The target, a GCN5-related N-acetyltransferase from Frankiaceae: MVVDVGLVFHVRRITPGDAERLRDVRLAALADAPGSFWQTLAAESARPDADWRARASRNSAGDAHATFLLEQDDTTVGGSVPASDSTPTGDSASTGMVDVYRPSRAPEFRELAAMWVAPAARGTGAADALLDAAVNWARAVGAIGVRLWVVPTNTAAVRLYARHGFERAGDPELDADDGAGKSYMPMLLALDEKAAALPTFVTRALAPWTDEST

The starting nanobody (VHH): QVQLVESGGGLVQAGGSLRLSCAASGRTSSIYAMGWFRRAPGKEREFVATIILFFRVTFYTDSVKGRFTISRDHAKNTVSLQMNSLRPEDTAVYYCAALVPVDDDPPGTFETYWGQGTRVTVSA

Co-folded model of the target and the binder:
Amino acid sequence: MVVDVGLVFHVRRITPGDAERLRDVRLAALADAPGSFWQTLAAESARPDADWRARASRNSAGDAHATFLLEQDDTTVGGSVPASDSTPTGDSASTGMVDVYRPSRAPEFRELAAMWVAPAARGTGAADALLDAAVNWARAVGAIGVRLWVVPTNTAAVRLYARHGFERAGDPELDADDGAGKSYMPMLLALDEKAAALPTFVTRALAPWTDEST
Amino acid sequence: QVQLVESGGGLVQAGGSLRLSCAASGRTSSIYAMGWFRRAPGKEREFVATIILFFRVTFYTDSVKGRFTISRDHAKNTVSLQMNSLRPEDTAVYYCAALVPVDDDPPGTFETYWGQGTRVTVSA
């Protein structure tokens, strides 16, 4: 669609055969995280191959959980150009990902998680393409909205979500400057305008208890 | 694996205030969210307020917005509900609840743990 003079990419849903790609992109995303995330990287690194195969298989089909991978399109690369580049595993490596899944306590919605784009692919529209794929899937499976959680100081992510129509919802915890961790901002995208007009829409999306009957 | 103990209930006149507290013990590091529910005489238990601990965000049922505030003392694993401008229809047994994930993989399922309840009576 968009013609670019040097970089071509596409987004696709994961397949069961993508377990190693999923592992690699997930670990790359965790390694890119700032500060003391090494324990989280170490824990994911220690997961057995069977876990990654189960995740890839689960997320490859159905309407409950999907993963989208960002791929460079090798069919558009010119003849001798990539022969000497420093990306030795380029044919098998993904440079970005996003998860989208049905939350158990808000099943009419889908939730985005694990959005990541490698530094070299930032500023190219790749994050927009990943988000479009996830939102289009959520619409195709009949969700009435999409929710996500973002740290408000991540202004690049907030701007990305805002230009795709996500809006702030919920309220921050009182006394969030207590040193106990980051506060997240929930953002919502409405996919069903009739549902979005109801006064309960935000509560249905974000309060994990609203449909619990006792 | 998680035990919840409420306190702070009592009798108060309409327009008054009460502060409920819920202390969590046991495997509290696995708690995803804590919240308050209430059961009025002859009614089913209904949602009042929640705090999602990981995301540090709060939600309220409409009838209590602006009057009730949920908060936590992170160091003491205690969640509080400040109830202002109380009305007779707020009369209920108030229950603390906690959501604990069954596994660590979304879209996970949750177990719900309940406290014993604390009675709030708001007289006209």
């Amino acid at each position: 669609m968009v013609v670019d003079v040097g970089l071509v990419f596409h987004v696709r849903r994961i397949t069961p055969g993508d377990a190693e790609r999923l592992r690699d992109v997930r670990l790359a995303a965790l390694a890119d995280a700032p500060g003391s995330f090494w324990q989280t990287l170490a824990a994911e690194s220690a997961r057995p191959d069977a876990d990654w195969r189960a995740r890839a298989s689960r997320n490859s089909a159905g309407d409950a959980h999907a993963t989208f991978l960002l791929e460079q399109d090798d069919t558009t690369v010119g003849g001798s150009v990539p022969a000497s580049d420093s990306t030795p595993t380029g044919d098998s490596a993904s440079t970005g990902m996003v998860d989208v899944y049905r939350p158990s306590r808000a099943p009419e919605f889908r939730e985005l998680a694990a959005m990541w784009v490698a530094p070299a692919a930032r500023g190219t529209g790749a994050a927009d393409a990943l988000l479009d794929a996830a939102v289009n899937w959520a619409r195709a499976v009949g969700a009435i909205g999409v929710r996500l959680w973002v740290v408000p100081t991540n202004t690049a992510a907030v701007r990305l979500y805002a230009r795709h129509g996500f809006e702030r919802a919920g309220d921050p915890e009182l006394d969030a400057d207590d040193g106990a961790g980051k506060s997240y901002m929930p953002m919502l995208l409405a996919l069903d305008e009739k549902a979005a007009a109801l006064p309960t829409f935000v509560t249905r999306a974000l309060a994990p208890w609203t449909d619990e009957s006792t | 694996q998680v035990q919840l103990v409420e306190s702070g209930g009592g009798l108060v006149q309409a327009g008054g205030s009460l502060r409920l507290s819920c202390a969590a013990s046991g495997r509290t590091s696995s708690i995803y969210a804590m919240g308050w529910f209430r059961r009025a005489p002859g009614k089913e238990r209904e949602f009042v307020a929640t705090i999602i601990l990981f995301f540090r965000v709060t939600f309220y049922t409409d009838s209590v917005k602006g009057r009730f505030t949920i908060s936590r003392d992170h160091a003491k694993n205690t969640v509080s509900l400040q109830m202002n401008s109380l009305r007779p229809e707020d009369t209920a047994v108030y229950y603390c609840a906690a959501l604990v994930p069954v596994d660590d993989d979304p879209p996970g399922t949750f177990e719900t743990y309940w406290g014993q309840g604390t009675r709030v009576t708001v007289s006209a």

Residues are numbered sequentially along each chain, not by an antibody scheme. All structures and changes in binding were computed predictions, and none was checked by measurement.

The site was built mostly from target loops. In the starting model, the nanobody's CDR2 paired backbone to backbone with an acidic loop at target Asp171 and Glu173, and laid hydrophobic side chains against target Trp149, Tyr184 and Pro186. CDR3 reached target His65, Tyr101 and Ser104, along with the basic Arg47, Arg58 and Arg105. Near the target's C-terminus, Trp209 nestled among framework and CDR residues.

Each candidate was made from the best design so far, called the template.

## Candidate 1: Phe54→Trp

Phe54→Trp, in CDR2, was predicted to impair binding. The phenylalanine had only grazed target Lys182 and Tyr184. The variant could not be placed reliably, so the effect of the larger ring remained unclear, and the starting design stayed as the template.

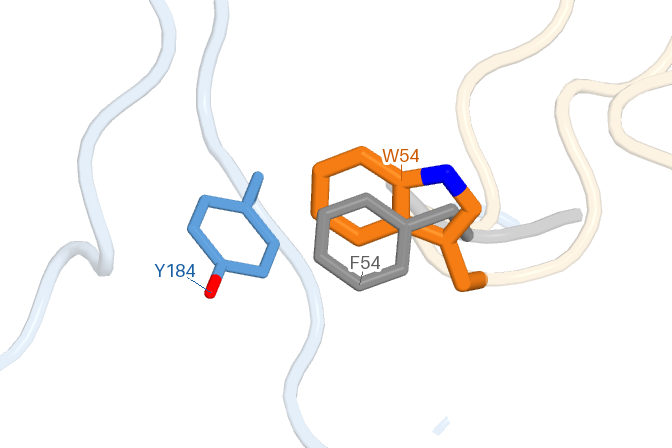
Phe54→Trp overlaid on the template's pose, with the old side chain gray, the new one orange and target Tyr184 blue. In every panel, a dashed line is a polar contact in that particular model; the text follows the consensus of the predictions, so the two can differ.

## Candidate 2: Phe54→Trp and Thr109→Asp

With Phe54→Trp joined by Thr109→Asp in CDR3, the modelled interface improved. Trp54 rested against target Trp38, and Asp109 hydrogen-bonded to target Ser104, which the threonine had merely brushed. Binder Arg56 lost some polar contacts, including its salt bridge to target Glu173. Since the tryptophan alone had been unfavorable, the aspartate probably made the difference. Both substitutions were carried forward.

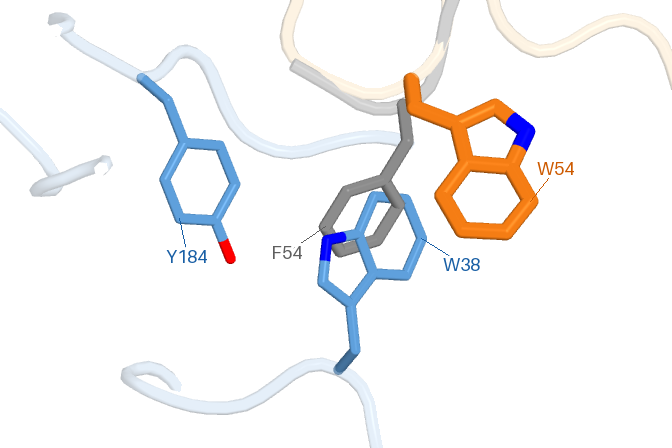
Phe54→Trp with target Trp38 and Tyr184.

## Candidate 3: Val57→Ile

Val57→Ile, in CDR2, sent computed binding sharply down and was discarded. The valine had sat against target Trp149 and Pro186. No trustworthy pose emerged for the variant, though a space too snug for one more carbon would explain the result.

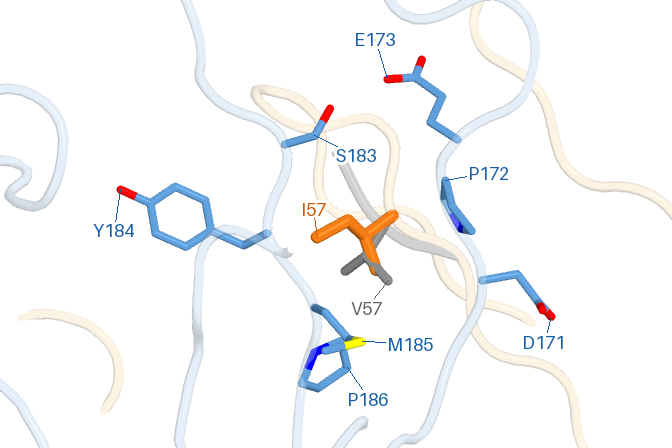
Val57→Ile overlaid on the template's pose, near target Pro172, Tyr184 and Pro186.

## Candidate 4: Gly35→Asp

The CDR1 substitution Gly35→Asp was predicted to be neutral. Glycine had scarcely reached target Trp209, whereas aspartate touched target Pro208. CDR3 gained salt bridges to target Arg55 and Arg58, but binder Ala97 and Leu99 came away from target Trp209. Gains and losses may have cancelled, and the template was unchanged.

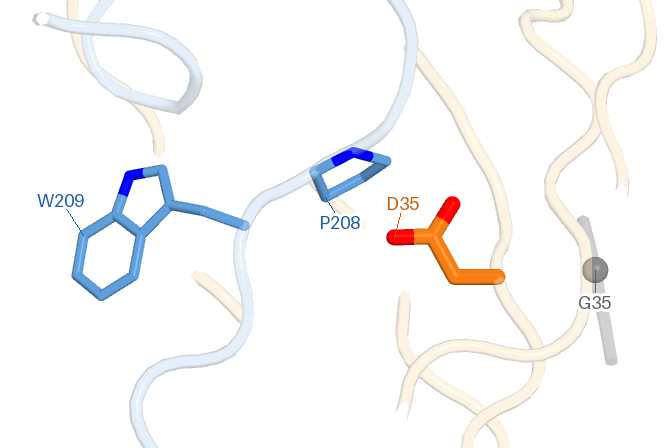
Gly35→Asp with target Pro208 and Trp209.

## Candidate 5: Arg56→Tyr

Arg56→Tyr, in CDR2, was predicted to be strongly deleterious. The arginine had bonded through its backbone to target Glu173 and lain along target Gly181, Lys182 and Ser183. The variant had no reliable pose and was dropped. A rigid, neutral ring was plausibly a poor replacement for a flexible cation beside this acidic loop.

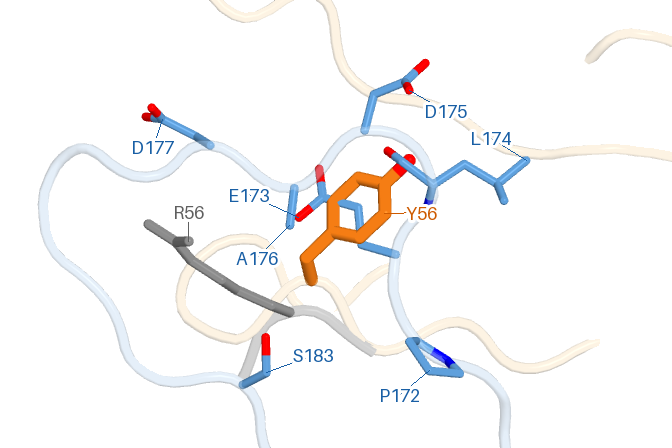
Arg56→Tyr overlaid on the template's pose, near target Glu173, Asp175 and Ser183.

## Candidate 6: Val57→Leu

Computed binding went far down with Val57→Leu in CDR2, so valine stayed. Leucine is also hydrophobic, but longer and branched farther out. Its placement was uncertain, yet together with the isoleucine result it suggested that the surface of target Trp149 and Pro186 selected for size as well as hydrophobicity.

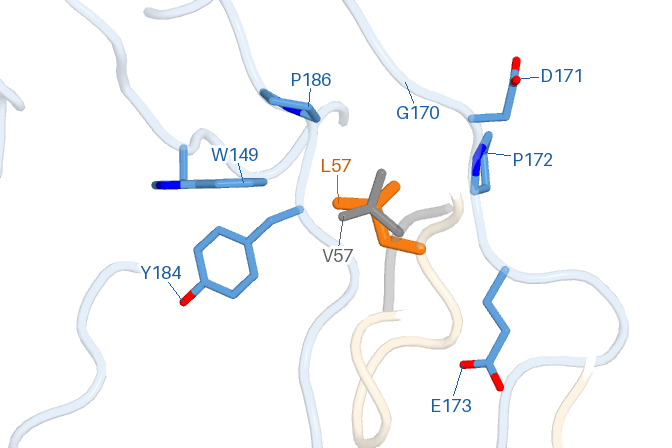
Val57→Leu overlaid on the template's pose, near target Trp149, Tyr184 and Pro186.

## Candidate 7: Thr112→Lys

In CDR3, Thr112→Lys was predicted to diminish binding greatly and was not kept. The threonine had hydrogen-bonded to target Arg105. Lysine would bring a positive charge up to that arginine, making repulsion a reasonable inference, although there was no dependable pose to show it.

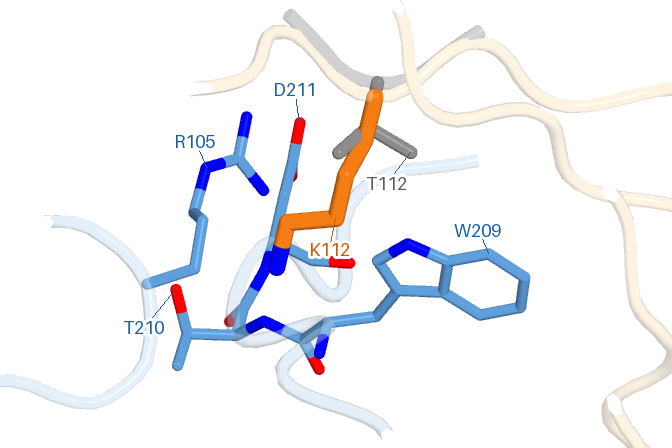
Thr112→Lys overlaid on the template's pose, near target Arg105, Trp209 and Asp211.

## Candidate 8: Leu99→Lys

The modelled interface deteriorated with Leu99→Lys in CDR3. Lysine preserved the leucine's contact with target Trp209 but put its charge near target Arg105, a likely penalty. The nanobody also shifted, moving the backbone bond of its Arg56 from target Glu173 to Asp175 and drawing its Val57 off target Pro186. Leucine was retained.

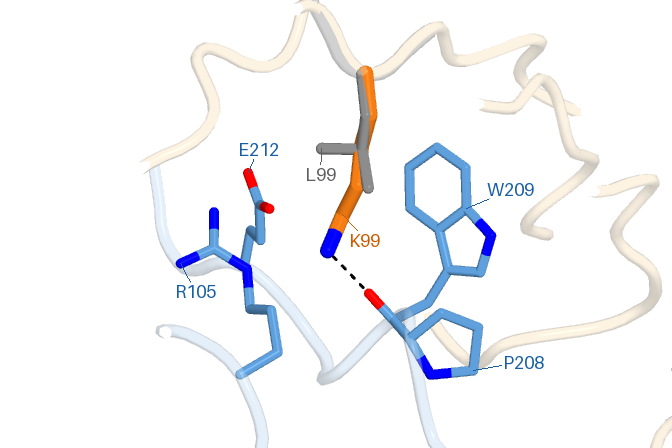
Leu99→Lys with target Arg105, Pro208, Trp209 and Glu212, the template overlaid on the new pose.

## Candidate 9: Thr112→Asp

Thr112→Asp, in CDR3, was predicted to boost binding and entered the template. The hydrogen bond to target Arg105 became a salt bridge, while binder Thr58 lost some packing against target Glu173. The opposite outcomes for lysine and aspartate at one position argued that charge complementarity mattered here.

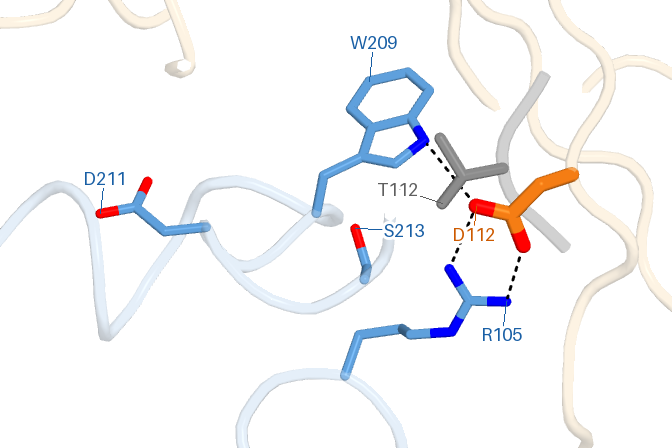
Thr112→Asp with target Arg105, Trp209, Asp211 and Ser213.

## Candidate 10: Pro107→Leu

Pro107→Leu, in CDR3, was predicted to be deleterious and was set aside. Proline had contacted both His65 and Tyr101 of the target, and leucine kept only the tyrosine. Beyond that lost contact, removing the proline ring may have loosened the loop.

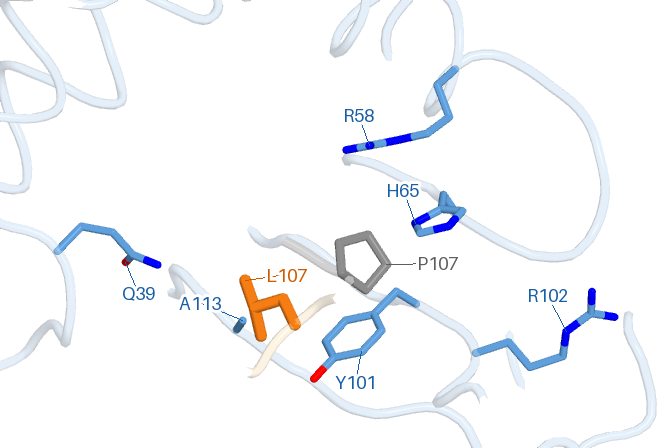
Pro107→Leu with target residues including His65, Tyr101 and Arg102.

## Candidate 11: Asp109→Tyr and Phe110→Tyr

Together, Asp109→Tyr and Phe110→Tyr in CDR3 were predicted to impair binding severely. In the template, Asp109 hydrogen-bonded to target Ser104 and formed a salt bridge with target Arg105, which Phe110 also held through packing and a backbone hydrogen bond. The variant could not be positioned with confidence. Losing the negative charge was a plausible cause, but the two substitutions were not separated, and neither was kept.

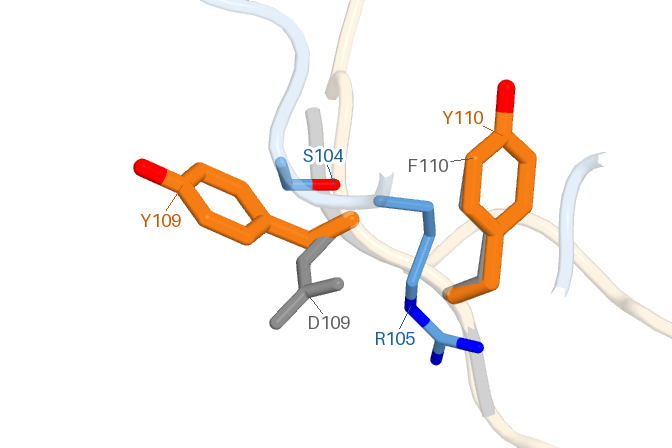
Asp109→Tyr and Phe110→Tyr overlaid on the template's pose, with target Ser104 and Arg105.

## Candidate 12: Val57→Ile

Val57→Ile was tried on the template that now carried Asp112, and computed binding again went steeply down. This time the contacts could be read. Isoleucine kept target Trp149 and Pro186 but exchanged target Asp171 for Pro172, and binder Phe55 lost target Trp38. Such modest changes did not fully explain so large a penalty. Valine remained.

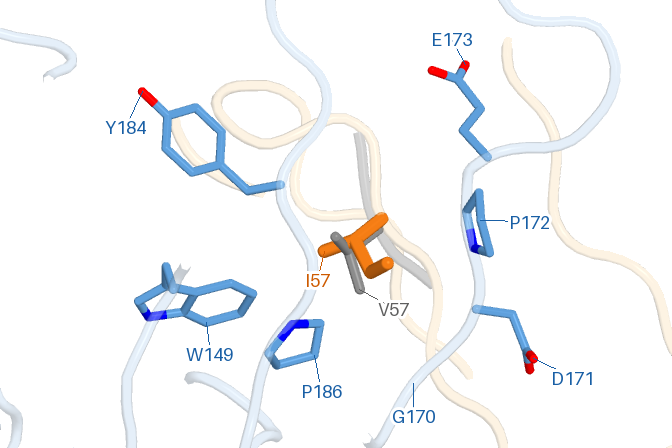
Val57→Ile with target residues including Trp149, Asp171, Pro172 and Pro186.

## Candidate 13: Gly108→Ser

The CDR3 substitution Gly108→Ser was predicted to be beneficial and was carried forward. Serine retained the glycine's backbone hydrogen bond to target Ser104, added a bond between the two backbones, and leaned on target Tyr101.

The whole pose also moved. Binder Arg56 gained hydrogen bonds to the backbone of target Asp175 and Gly181, while binder Phe47, Ile51 and Phe55 gave up some packing. The benefit could therefore have come from the local fit, the reseating of CDR2, or both.

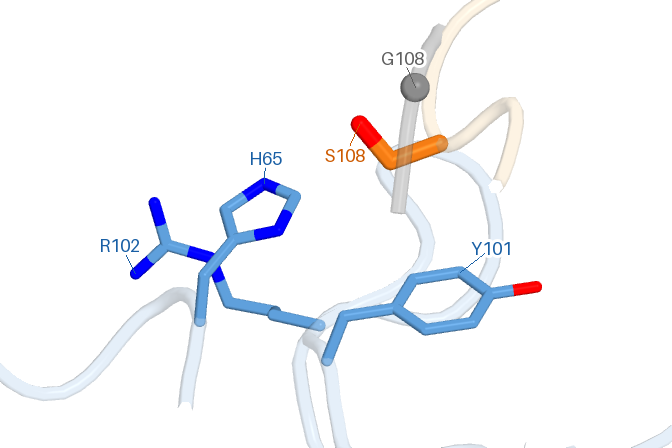
Gly108→Ser with target His65, Tyr101 and Arg102, the template overlaid on the new pose.

## Candidate 14: Ala33→Leu

With Ala33→Leu in CDR1, the modelled interface deteriorated markedly. Alanine had lain against target Trp209, whereas leucine met target Leu206 in a shifted pose. Binder Phe37 and Thr50 lost the tryptophan too, and binder Arg56 lost its backbone bond to target Asp175. The bulkier side chain seemed to crowd the tryptophan out of its seat, and alanine was kept.

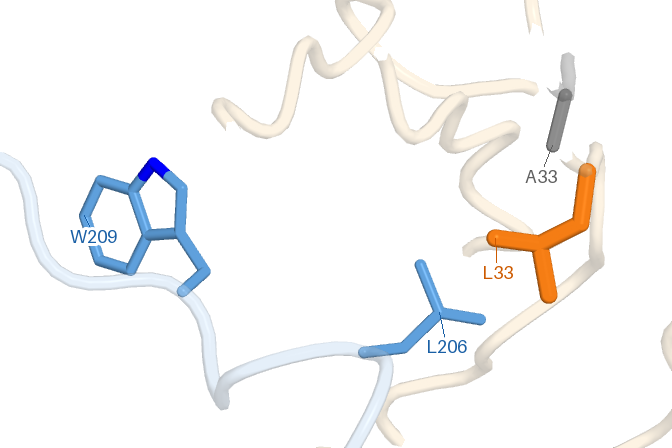
Ala33→Leu with target Leu206 and Trp209.

## Candidate 15: Thr58→Arg

Thr58→Arg, in CDR2, brought computed binding up and gave a new template. Arginine maintained the backbone pairing with target Glu173. It gave up the threonine's side-chain hydrogen bond to that residue, but packed against it and formed a salt bridge with target Asp175. Binder Tyr60 also gained a hydrogen bond to target Glu173. A long cation appeared well suited to this acidic stretch.

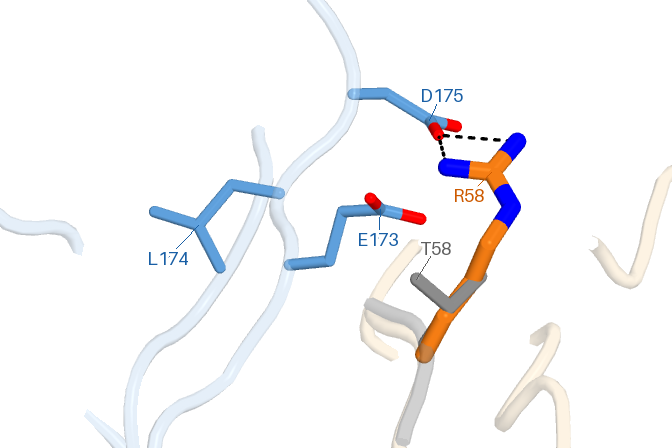
Thr58→Arg with target Glu173, Leu174 and Asp175.

## Candidate 16: Gly35→Tyr and Arg58→Glu

Combining Gly35→Tyr in CDR1 with Arg58→Glu in CDR2 was predicted to diminish binding. Glu58 held the backbone pairing but lost the salt bridge, placing a negative charge beside target Glu173 and Asp175. Tyr35 reached target Leu206, and target Trp209 lost binder Ala97 while gaining binder Trp114. Repulsion was a natural explanation, though the tyrosine's share was unknown. Both substitutions were dropped.

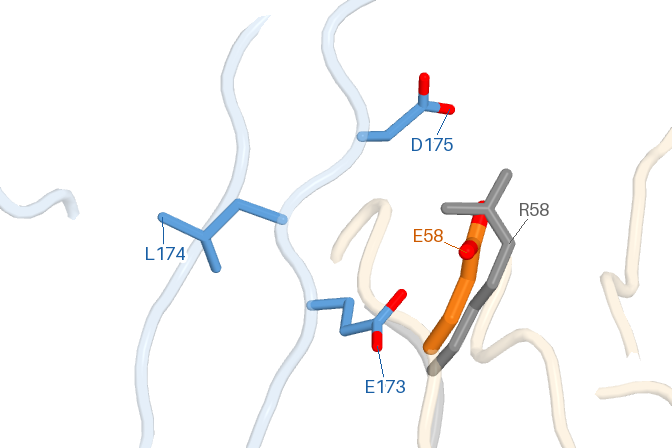
Arg58→Glu with target Glu173, Leu174 and Asp175.

## Candidate 17: Trp54→Phe

The CDR2 reversion Trp54→Phe left computed binding essentially unchanged. Either ring could rest against target Trp38, which supported the view that Asp109 had supplied the gain in candidate 2. The template kept Trp54.

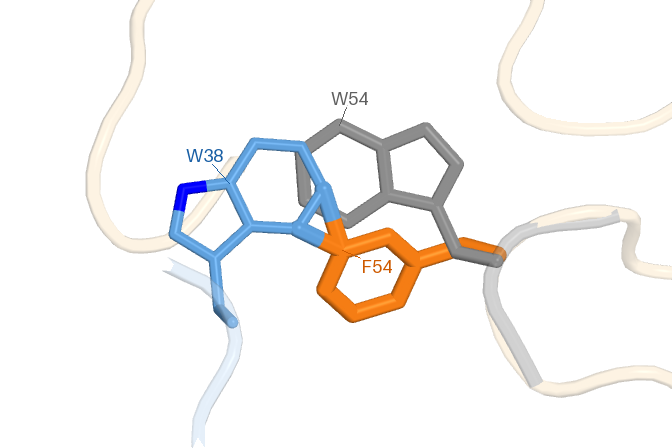
Trp54→Phe with target Trp38.

## Candidate 18: Pro106→Asp and Ser108→Gly

Pro106→Asp and Ser108→Gly, both in CDR3, were together predicted to be deleterious and were not adopted. Both positions lost their packing against target Tyr101, although binder Pro107 picked up that ring. Asp106 hydrogen-bonded to target His65, and Gly108 kept the backbone bonds to target Ser104, but binder Asp109 lost its bond to that serine. Poorer coverage of the tyrosine may have mattered, though neither substitution could be blamed alone.

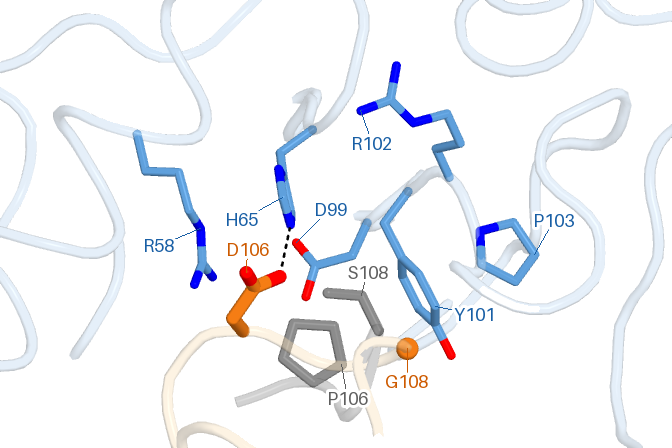
Pro106→Asp and Ser108→Gly with target residues including Arg58, His65 and Tyr101.

## The resulting design

The best design overall was candidate 15: QVQLVESGGGLVQAGGSLRLSCAASGRTSSIYAMGWFRRAPGKEREFVATIILWFRVRFYTDSVKGRFTISRDHAKNTVSLQMNSLRPEDTAVYYCAALVPVDDDPPSDFEDYWGQGTRVTVSA

It carried Phe54→Trp, Thr58→Arg, Gly108→Ser, Thr109→Asp and Thr112→Asp. Its predicted binding was far better than that of the starting nanobody, and its interface was modelled with confidence.

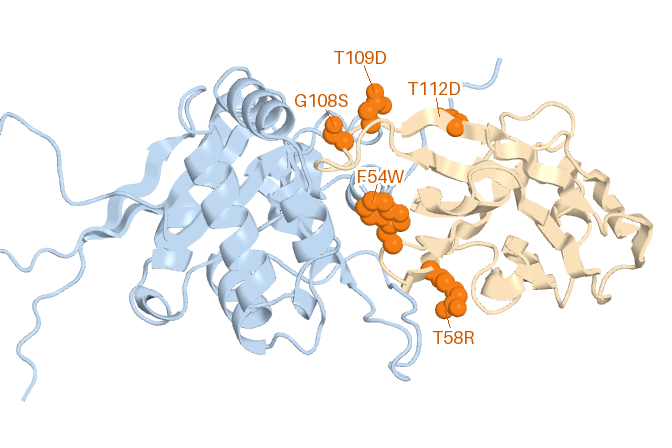
The final complex, with the target pale blue, the nanobody pale orange and the side chains that differ from the start as orange spheres.

## What this target wants from a binder

The predictions favored opposite charges on two binder loops. In CDR2, arginines at 56 and 58 paired their backbones with the target's acidic loop and formed salt bridges to its Asp175. In CDR3, aspartates at 109 and 112 engaged target Ser104 and Arg105, while those at 104 and 105 met target Arg47 and Arg55.

They also favored close packing around the target's aromatic rings. Binder Ile52, Phe55, Val57 and Phe59 covered target Trp149, with valine clearly preferred over larger side chains at 57. Binder Phe37, Ala97 and Leu99 held target Trp209, apparently helped by a small residue at 33. Near target Tyr101, the preferred binder segment was Pro106, Pro107 and Ser108. Position 54 ultimately accepted either phenylalanine or tryptophan.

The predictions weighed against extra bulk at binder positions 33 and 57, tyrosine at 56, leucine at 107, and lysine at 99 or 112, near target Arg105. Glutamate at 58 and tyrosines at 109 and 110 also looked best avoided, though that evidence came only from paired substitutions.